Scientist: The target is an HTH cro/C1-type domain-containing protein from Bacteroidales.

Target sequence: MSELRIKELCKLKGMTMQDIALALNINRVNLSSSLNGNPTLERLRQVANVLGVEISELFQPSRANEVRGFVEFQGEIFRINTPEDLFDLTDKVRQQITPLAPGKE

Starting binder: MSEEEIFDRLEEYLKLMIKRNKIVAKIYREGNIIRLEFPEYGDVIGEIRIEDYEIVVKLDTKDNEKAIEFLELFAEAIIKIFRS

The predicted pose of the binder on its target:
């Protein structure tokens, strides 16, 4: 599903994925599989409790740890700081190719 | 997350999205560059690299429809890597 920072938190807390699986009384493979897919809110809350963090801390911060970069297209450069910036770029390009049906312009 | 790990996941998700959306495109990795080629165009249309933890994308195409296809794939991949 999403990129969770659980491995990073494990390093910070001196724990492993196996430690979390043992605390939850489940198989490590099942834990990893659920977290890489579409984890439920209950699963995320369980993992947060074991790590001693808030659920929000399981997610990558939306600040400096988000994507950063730019797209060069047709000689122009578009700075990208969030996925929304890519949607904005796509909309701009779509406006350029909203080829007016012949006779609408 | 390391630059290599980001790059590996970006390649993985782009391949998945291309397959799921039945897009006729070839994606492959050459060193630190991910390339997308559309068979109808014949040449590499998009290049993705990561420099100093910044994702740099160059779209080398005059075909705006293919650019939109690439940008939508890229946005979905970015969302899967950096958000849920």
């Amino acid at each position: 599903m999403s990129e969770l920072r659980i491995k990073e938190l494990c390093k910070l807390k001196g724990m492993t994925m196996q430690d979390i699986a043992l605390a939850l009384n489940i198989n490590r493979v099942n834990l990893s599989s659920s977290l890489n897919g579409n984890p439920t809110l209950e699963r995320l809350r369980q993992v947060a409790n074991v790590l001693g963090v808030e659920i929000s801390e399981l997610f990558q911060p939306s600040r400096a740890n988000e994507v950063r970069g730019f797209v060069e297209f047709q000689g122009e450069i578009f700075r990208i700081n969030t996925p929304e910036d890519l949607f904005d770029l796509t909309d701009k390009v779509r406006q350029q190719i909203t080829p007016l049906a012949p006779g609408k312009e | 997350m390391s630059e290599e790990e980001i790059f590996d996941r970006l390649e993985e998700y782009l391949k998945l999205m291309i397959k799921r959306n039945k897009i006729v495109a070839k994606i492959y990795r050459e060193g630190n560059i991910i390339r997308l080629e559309f068979p109808e165009y014949g040449d590499v249309i998009g290049e993705i690299r990561i420099e100093d933890y910044e994702i740099v994308v160059k779209l080398d195409t005059k075909d705006n429809e293919k650019a939109i296809e690439f940008l939508e794939l890229f946005a979905e991949a970015i969302i899967k890597i950096f958000r849920s």

Colleague: All structures and binding outcomes here are computational predictions, not measurements.

Scientist: What does E76→M do in the binder's second helix?

Colleague: It is predicted to boost binding greatly and becomes the reference, the design we build on. Glutamate has no stable partner, whereas methionine nestles against target L41, L44 and F59, probably suiting that hydrophobic patch. Binder M17 and R20 also gain contact with target N38.

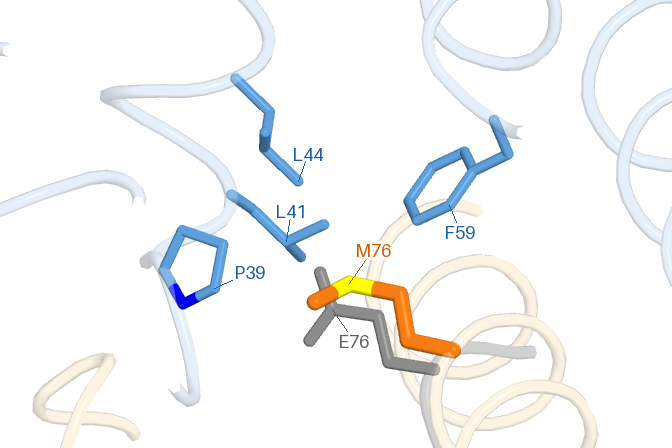
E76→M by target L41, L44 and F59, with the old binder overlaid on the new pose (old side chain gray, new orange, target blue). Throughout, dashed lines are the polar contacts of just the one model drawn; the description keeps to bonds found in a majority of the models.

Scientist: And R20→D + K58→R, in the first helix and fourth strand?

Colleague: Predicted binding is reduced, so the reference stays. Binder R20 hydrogen-bonds to the backbone of target N38, which the shorter aspartate only grazes. R58 also makes less contact with target E72 than lysine does. Either mutation could be responsible.

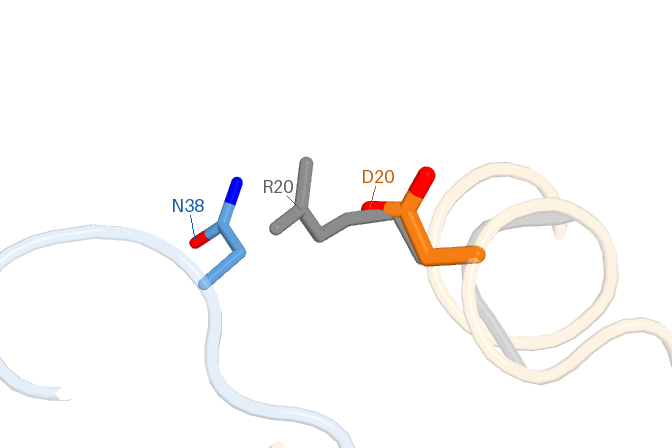
R20→D beside target N38.

Scientist: What about V57→W + N64→L, in the fourth strand and second helix?

Colleague: A predicted gain, and both join the reference. Tryptophan preserves the backbone hydrogen bonds to target F70 and E72 and the contact with V71. Leucine gives up a hydrogen bond to target Q74 but stays against V93 and I97, plausibly better company for a nonpolar side chain. The two contributions cannot be separated.

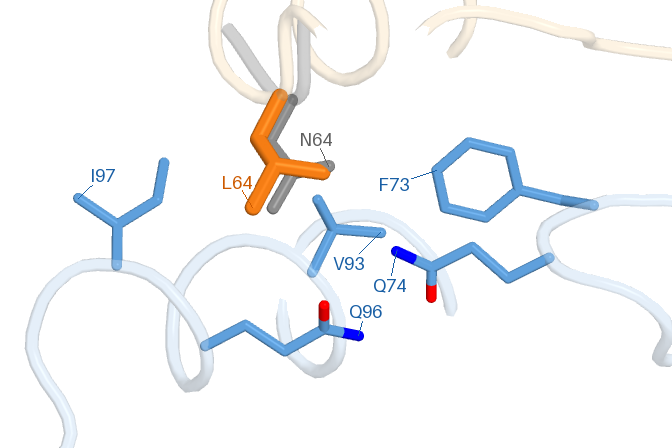
N64→L with target Q74, V93 and I97.

Scientist: How does I68→L + E69→K fare in the second helix?

Colleague: It scores far below the reference. Leucine keeps target T90 and R94 but trades V93 for I97, while lysine loses glutamate's contact with target L41. A positive charge may also be unwelcome near the target's arginines, though neither mutation is isolated.

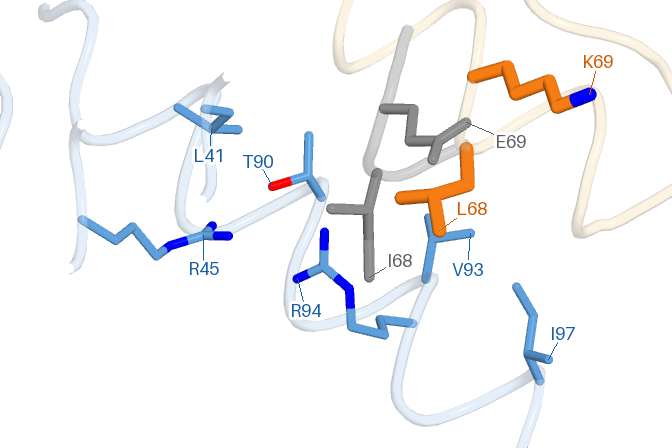
I68→L + E69→K with target L41, R45, V93, R94 and I97.

Scientist: And I68→A alone?

Colleague: Predicted binding is about unchanged, and the reference keeps isoleucine. Alanine retains target R94 but loses T90 and V93. New contacts may compensate, including a salt bridge from binder E65 to target R94.

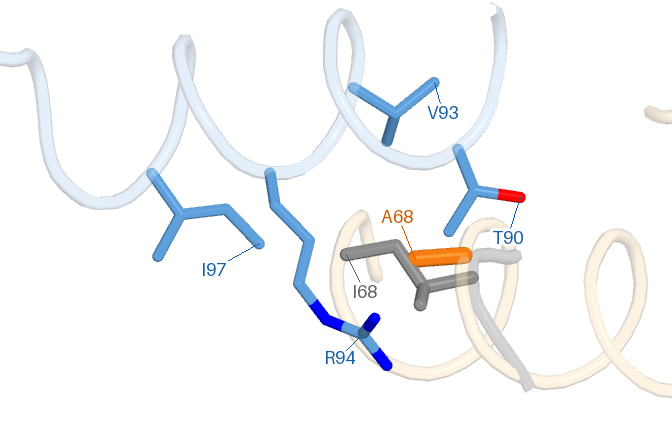
I68→A near target T90, V93 and R94.

Scientist: What of I55→V + F82→Y, in the fourth strand and second helix?

Colleague: That variant brings a large predicted loss. Valine maintains the backbone pairing with target R68 and F70, while the ring at binder position 82 shifts from target V67 to E66. Poorer hydrophobic packing from either mutation could explain it.

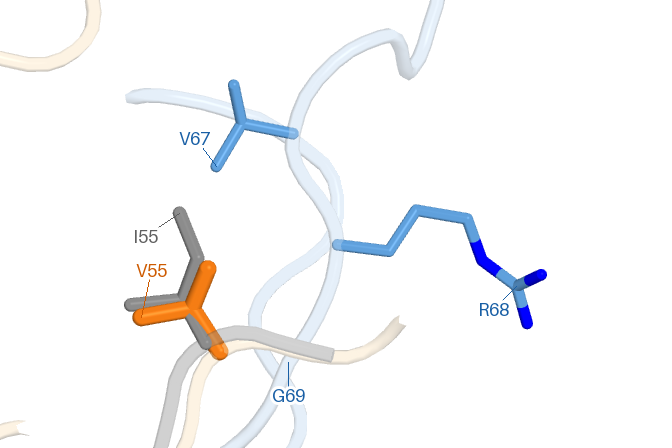
I55→V beside target V67, R68 and G69.

Scientist: What happens with E51→K, in the third strand?

Colleague: Predicted binding is improved, making this the reference. Neither side chain touches the target consistently, so the contacts don't explain the gain.

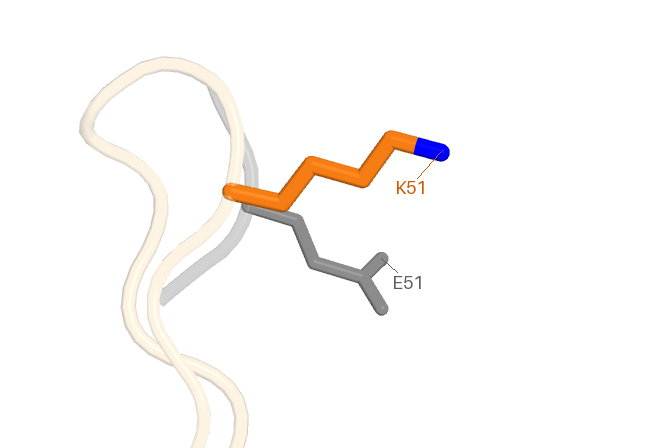
E51→K, with no target residue close enough to draw.

Scientist: And F82→S, near the second helix's end?

Colleague: It is predicted to diminish binding. Serine hydrogen-bonds to target E66 and the backbone of V67, but that apparently cannot replace a phenyl ring resting against the nonpolar valine.

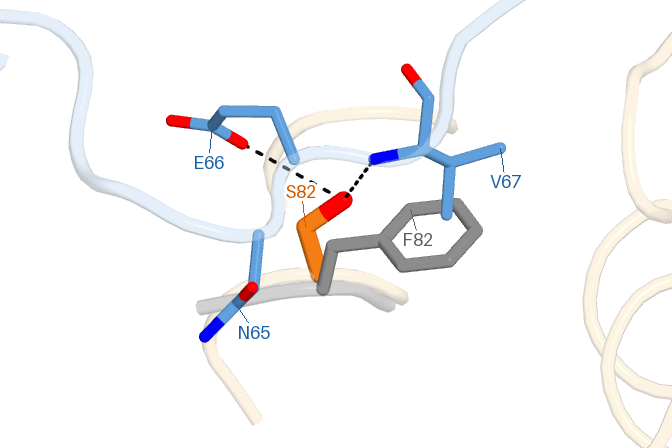
F82→S with target N65, E66 and V67.

Scientist: How about E72→Y, midway along that helix?

Colleague: Predicted binding is sharply reduced. Binder E72 forms salt bridges with target R45 and R94. Tyrosine lies against target L41, I55, F87 and T90 and hydrogen-bonds to R94, but has no charge. The charge pairing seems worth more than the added surface.

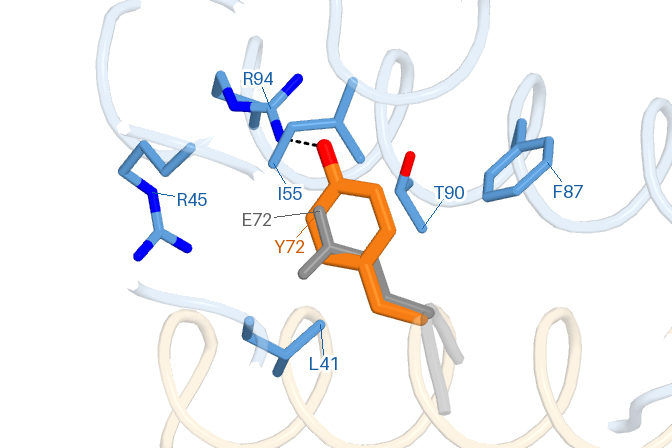
E72→Y among target L41, R45, F87 and R94.

Scientist: What does V56→D do in the fourth strand?

Colleague: It is predicted to be tolerated, with no clear gain, so valine stays. Aspartate still leans on target F70 and adds a hydrogen bond to its backbone, perhaps offsetting the loss of hydrophobic character.

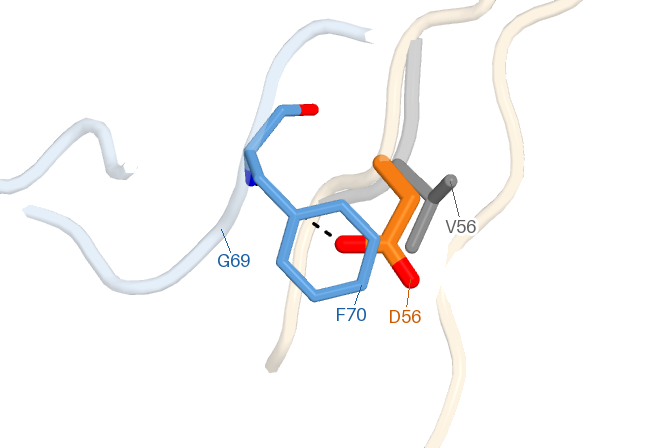
V56→D beside target G69 and F70.

Scientist: And I78→E, in the second helix?

Colleague: This mutation is predicted to be very damaging. Isoleucine sits against target V67 and P83, and glutamate against V67 and L86. Placing a charge among those nonpolar groups is probably costly.

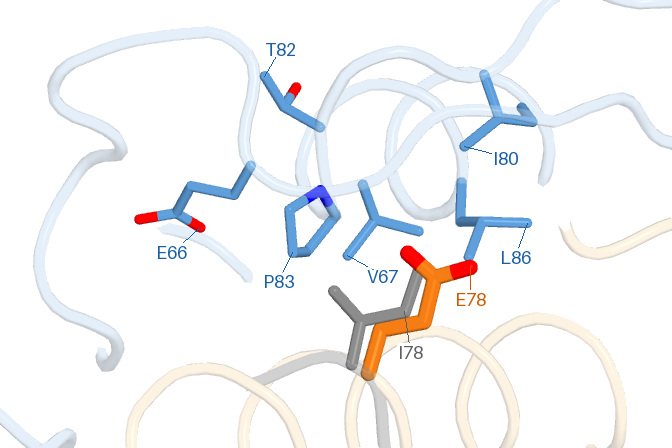
I78→E near target V67, P83 and L86.

Scientist: What about R83→Y, at that helix's tip?

Colleague: It scores far below the reference. Binder R83 forms a salt bridge with target E66 and hydrogen bonds to S62 and the Q60 backbone. The tyrosine variant cannot be placed reliably, so its contacts are uncertain.

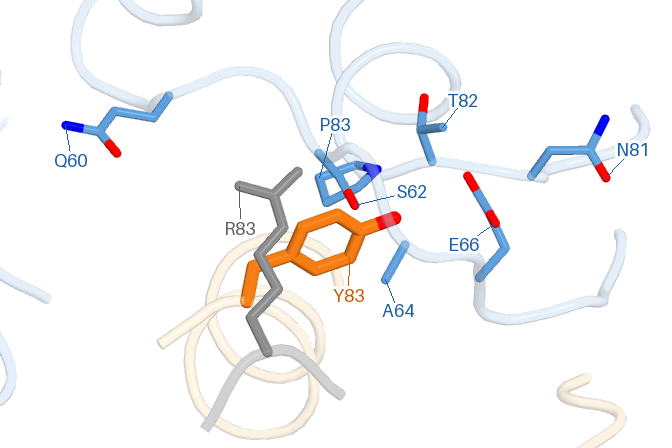
R83→Y with target Q60, S62 and E66.

Scientist: How does E72→N compare with the reference?

Colleague: The predicted loss is large. Neutral asparagine forfeits the bridges to target R45 and R94 and only skims the surrounding surface. Together with tyrosine, it suggests this position needs a negative charge.

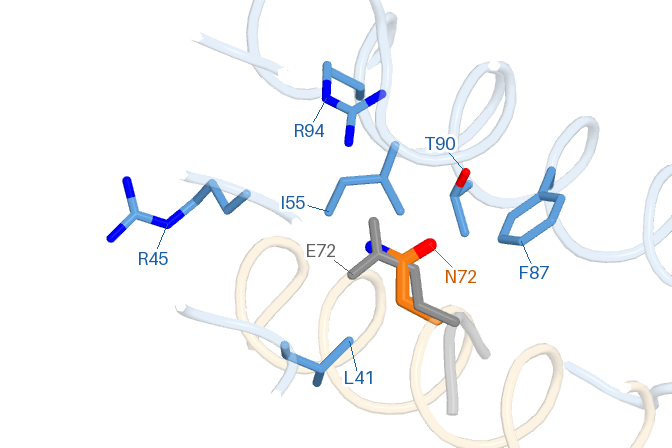
E72→N near target L41, R45 and R94.

Scientist: And R83→I?

Colleague: It is predicted to diminish binding greatly. Isoleucine touches target E3 instead of Q60, S62 and E66. Its side chain can form neither hydrogen bonds nor salt bridges, which likely accounts for the drop.

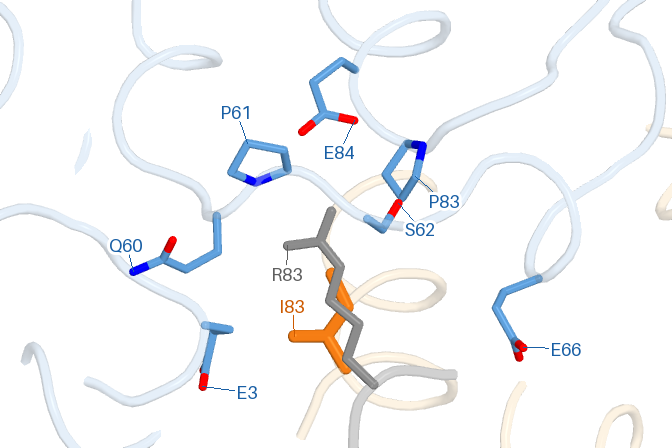
R83→I with target E3, Q60, S62 and E66.

Scientist: What does L71→N do in the second helix?

Colleague: Predicted binding is much reduced. Leucine fits against target V71, L89 and T90. Asparagine exchanges that packing for a hydrogen bond to the backbone of target L86, apparently a poor trade in a largely hydrophobic site.

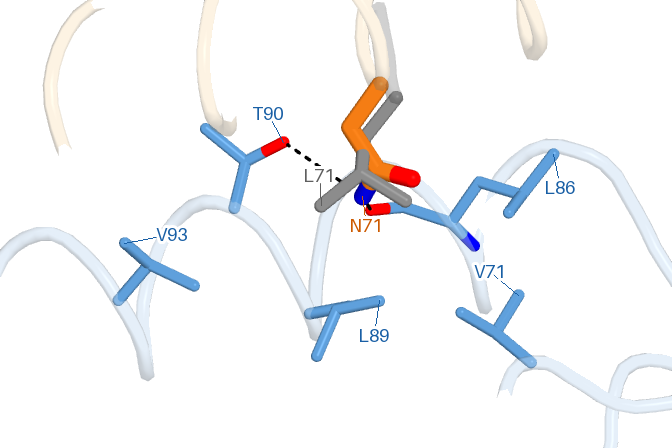
L71→N among target V71, L86, L89 and T90.

Scientist: And R20→S, back in the first helix?

Colleague: It is predicted to be highly damaging. Serine loses arginine's hydrogen bond to the target N38 backbone, and binder M17 loses touch with N38 too. The aspartate variant shows the same pattern, suggesting that arginine's reach matters.

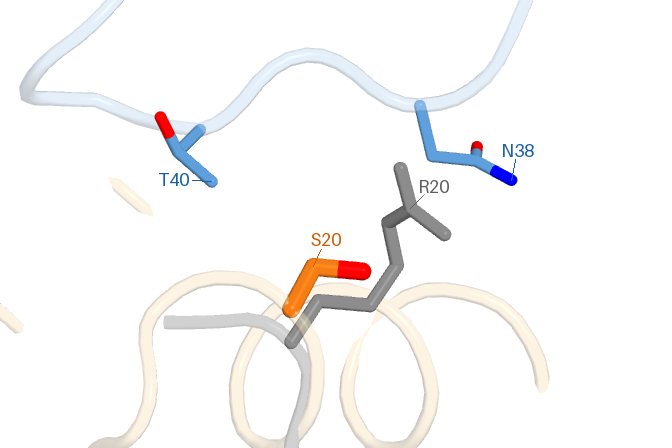
R20→S beside target N38 and T40.

Scientist: What about E65→F + R83→H, at opposite ends of the second helix?

Colleague: The pair scores far below the reference. Phenylalanine touches target I97 as glutamate does, while histidine rests against target E3 and Q60 without arginine's polar bonds. Binder E54 also loses its salt bridge to target R79. The single mutations point to binder position 83, though phenylalanine may contribute.

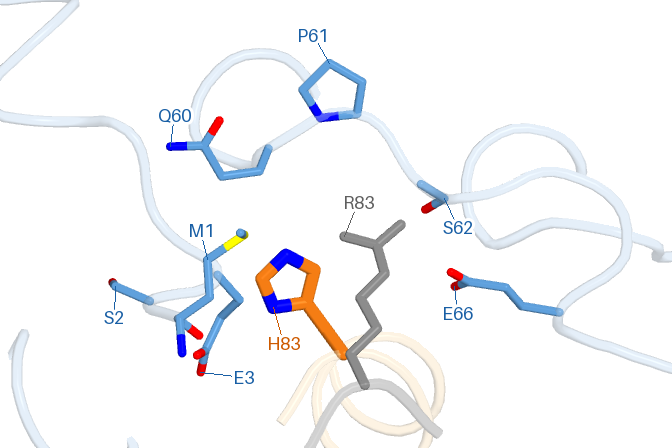
R83→H with target E3, Q60, S62 and E66.

Scientist: And E69→Q + R83→S, in the same helix?

Colleague: That gives a large predicted loss. Glutamine only brushes target L41, and serine makes faint contact with target E3 and N65 in place of arginine's network. Losing that network is again a likely cause, but glutamine's share is unknown.

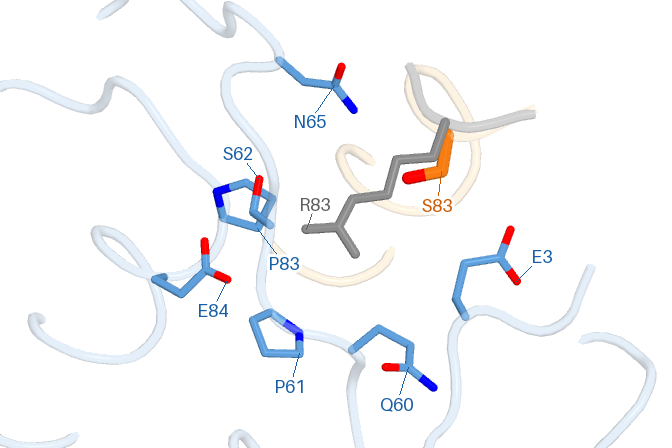
R83→S near target E3, Q60, S62 and N65.

Scientist: Which design comes out best overall?

Colleague: The one carrying E51→K + V57→W + N64→L + E76→M, whose predicted binding is greatly improved over the start, with a confidently modelled interface.

Its sequence: MSEEEIFDRLEEYLKLMIKRNKIVAKIYREGNIIRLEFPEYGDVIGEIRIKDYEIVWKLDTKDLEKAIEFLELFAMAIIKIFRS

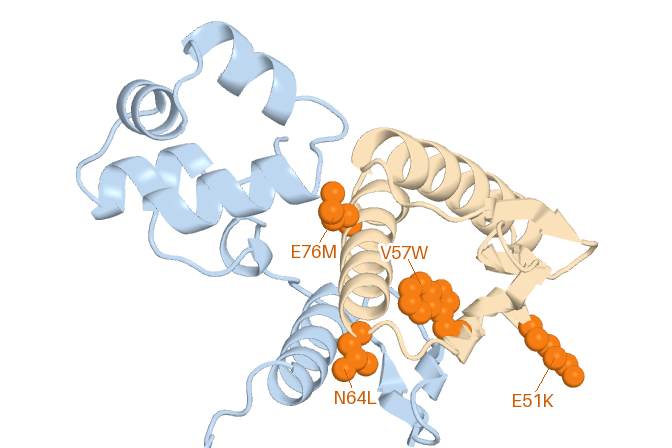
The final complex, with the target pale blue, the binder pale orange and the mutated side chains as orange spheres.

Scientist: So what does this target want from a binder?

Colleague: The predictions favor a strand and a helix working together. Binder positions 55, 57 and 59 pair through their backbones with target R68, F70 and E72. The helix supplies hydrophobic side chains: M76 for target L41, L44 and F59, L71 for target V71 and L89, and I78 and F82 for target V67.

Around that packing, they favor charged binder residues with enough reach: E72 for target R45 and R94, R83 for target Q60, S62 and E66, and R20 for target N38. Binder position 56 tolerates aspartate, and 68 tolerates alanine. They disfavor polar replacements at binder positions 71, 78 and 82, neutralizing E72, shortening R20 or replacing R83, even when the new side chain finds contacts of its own.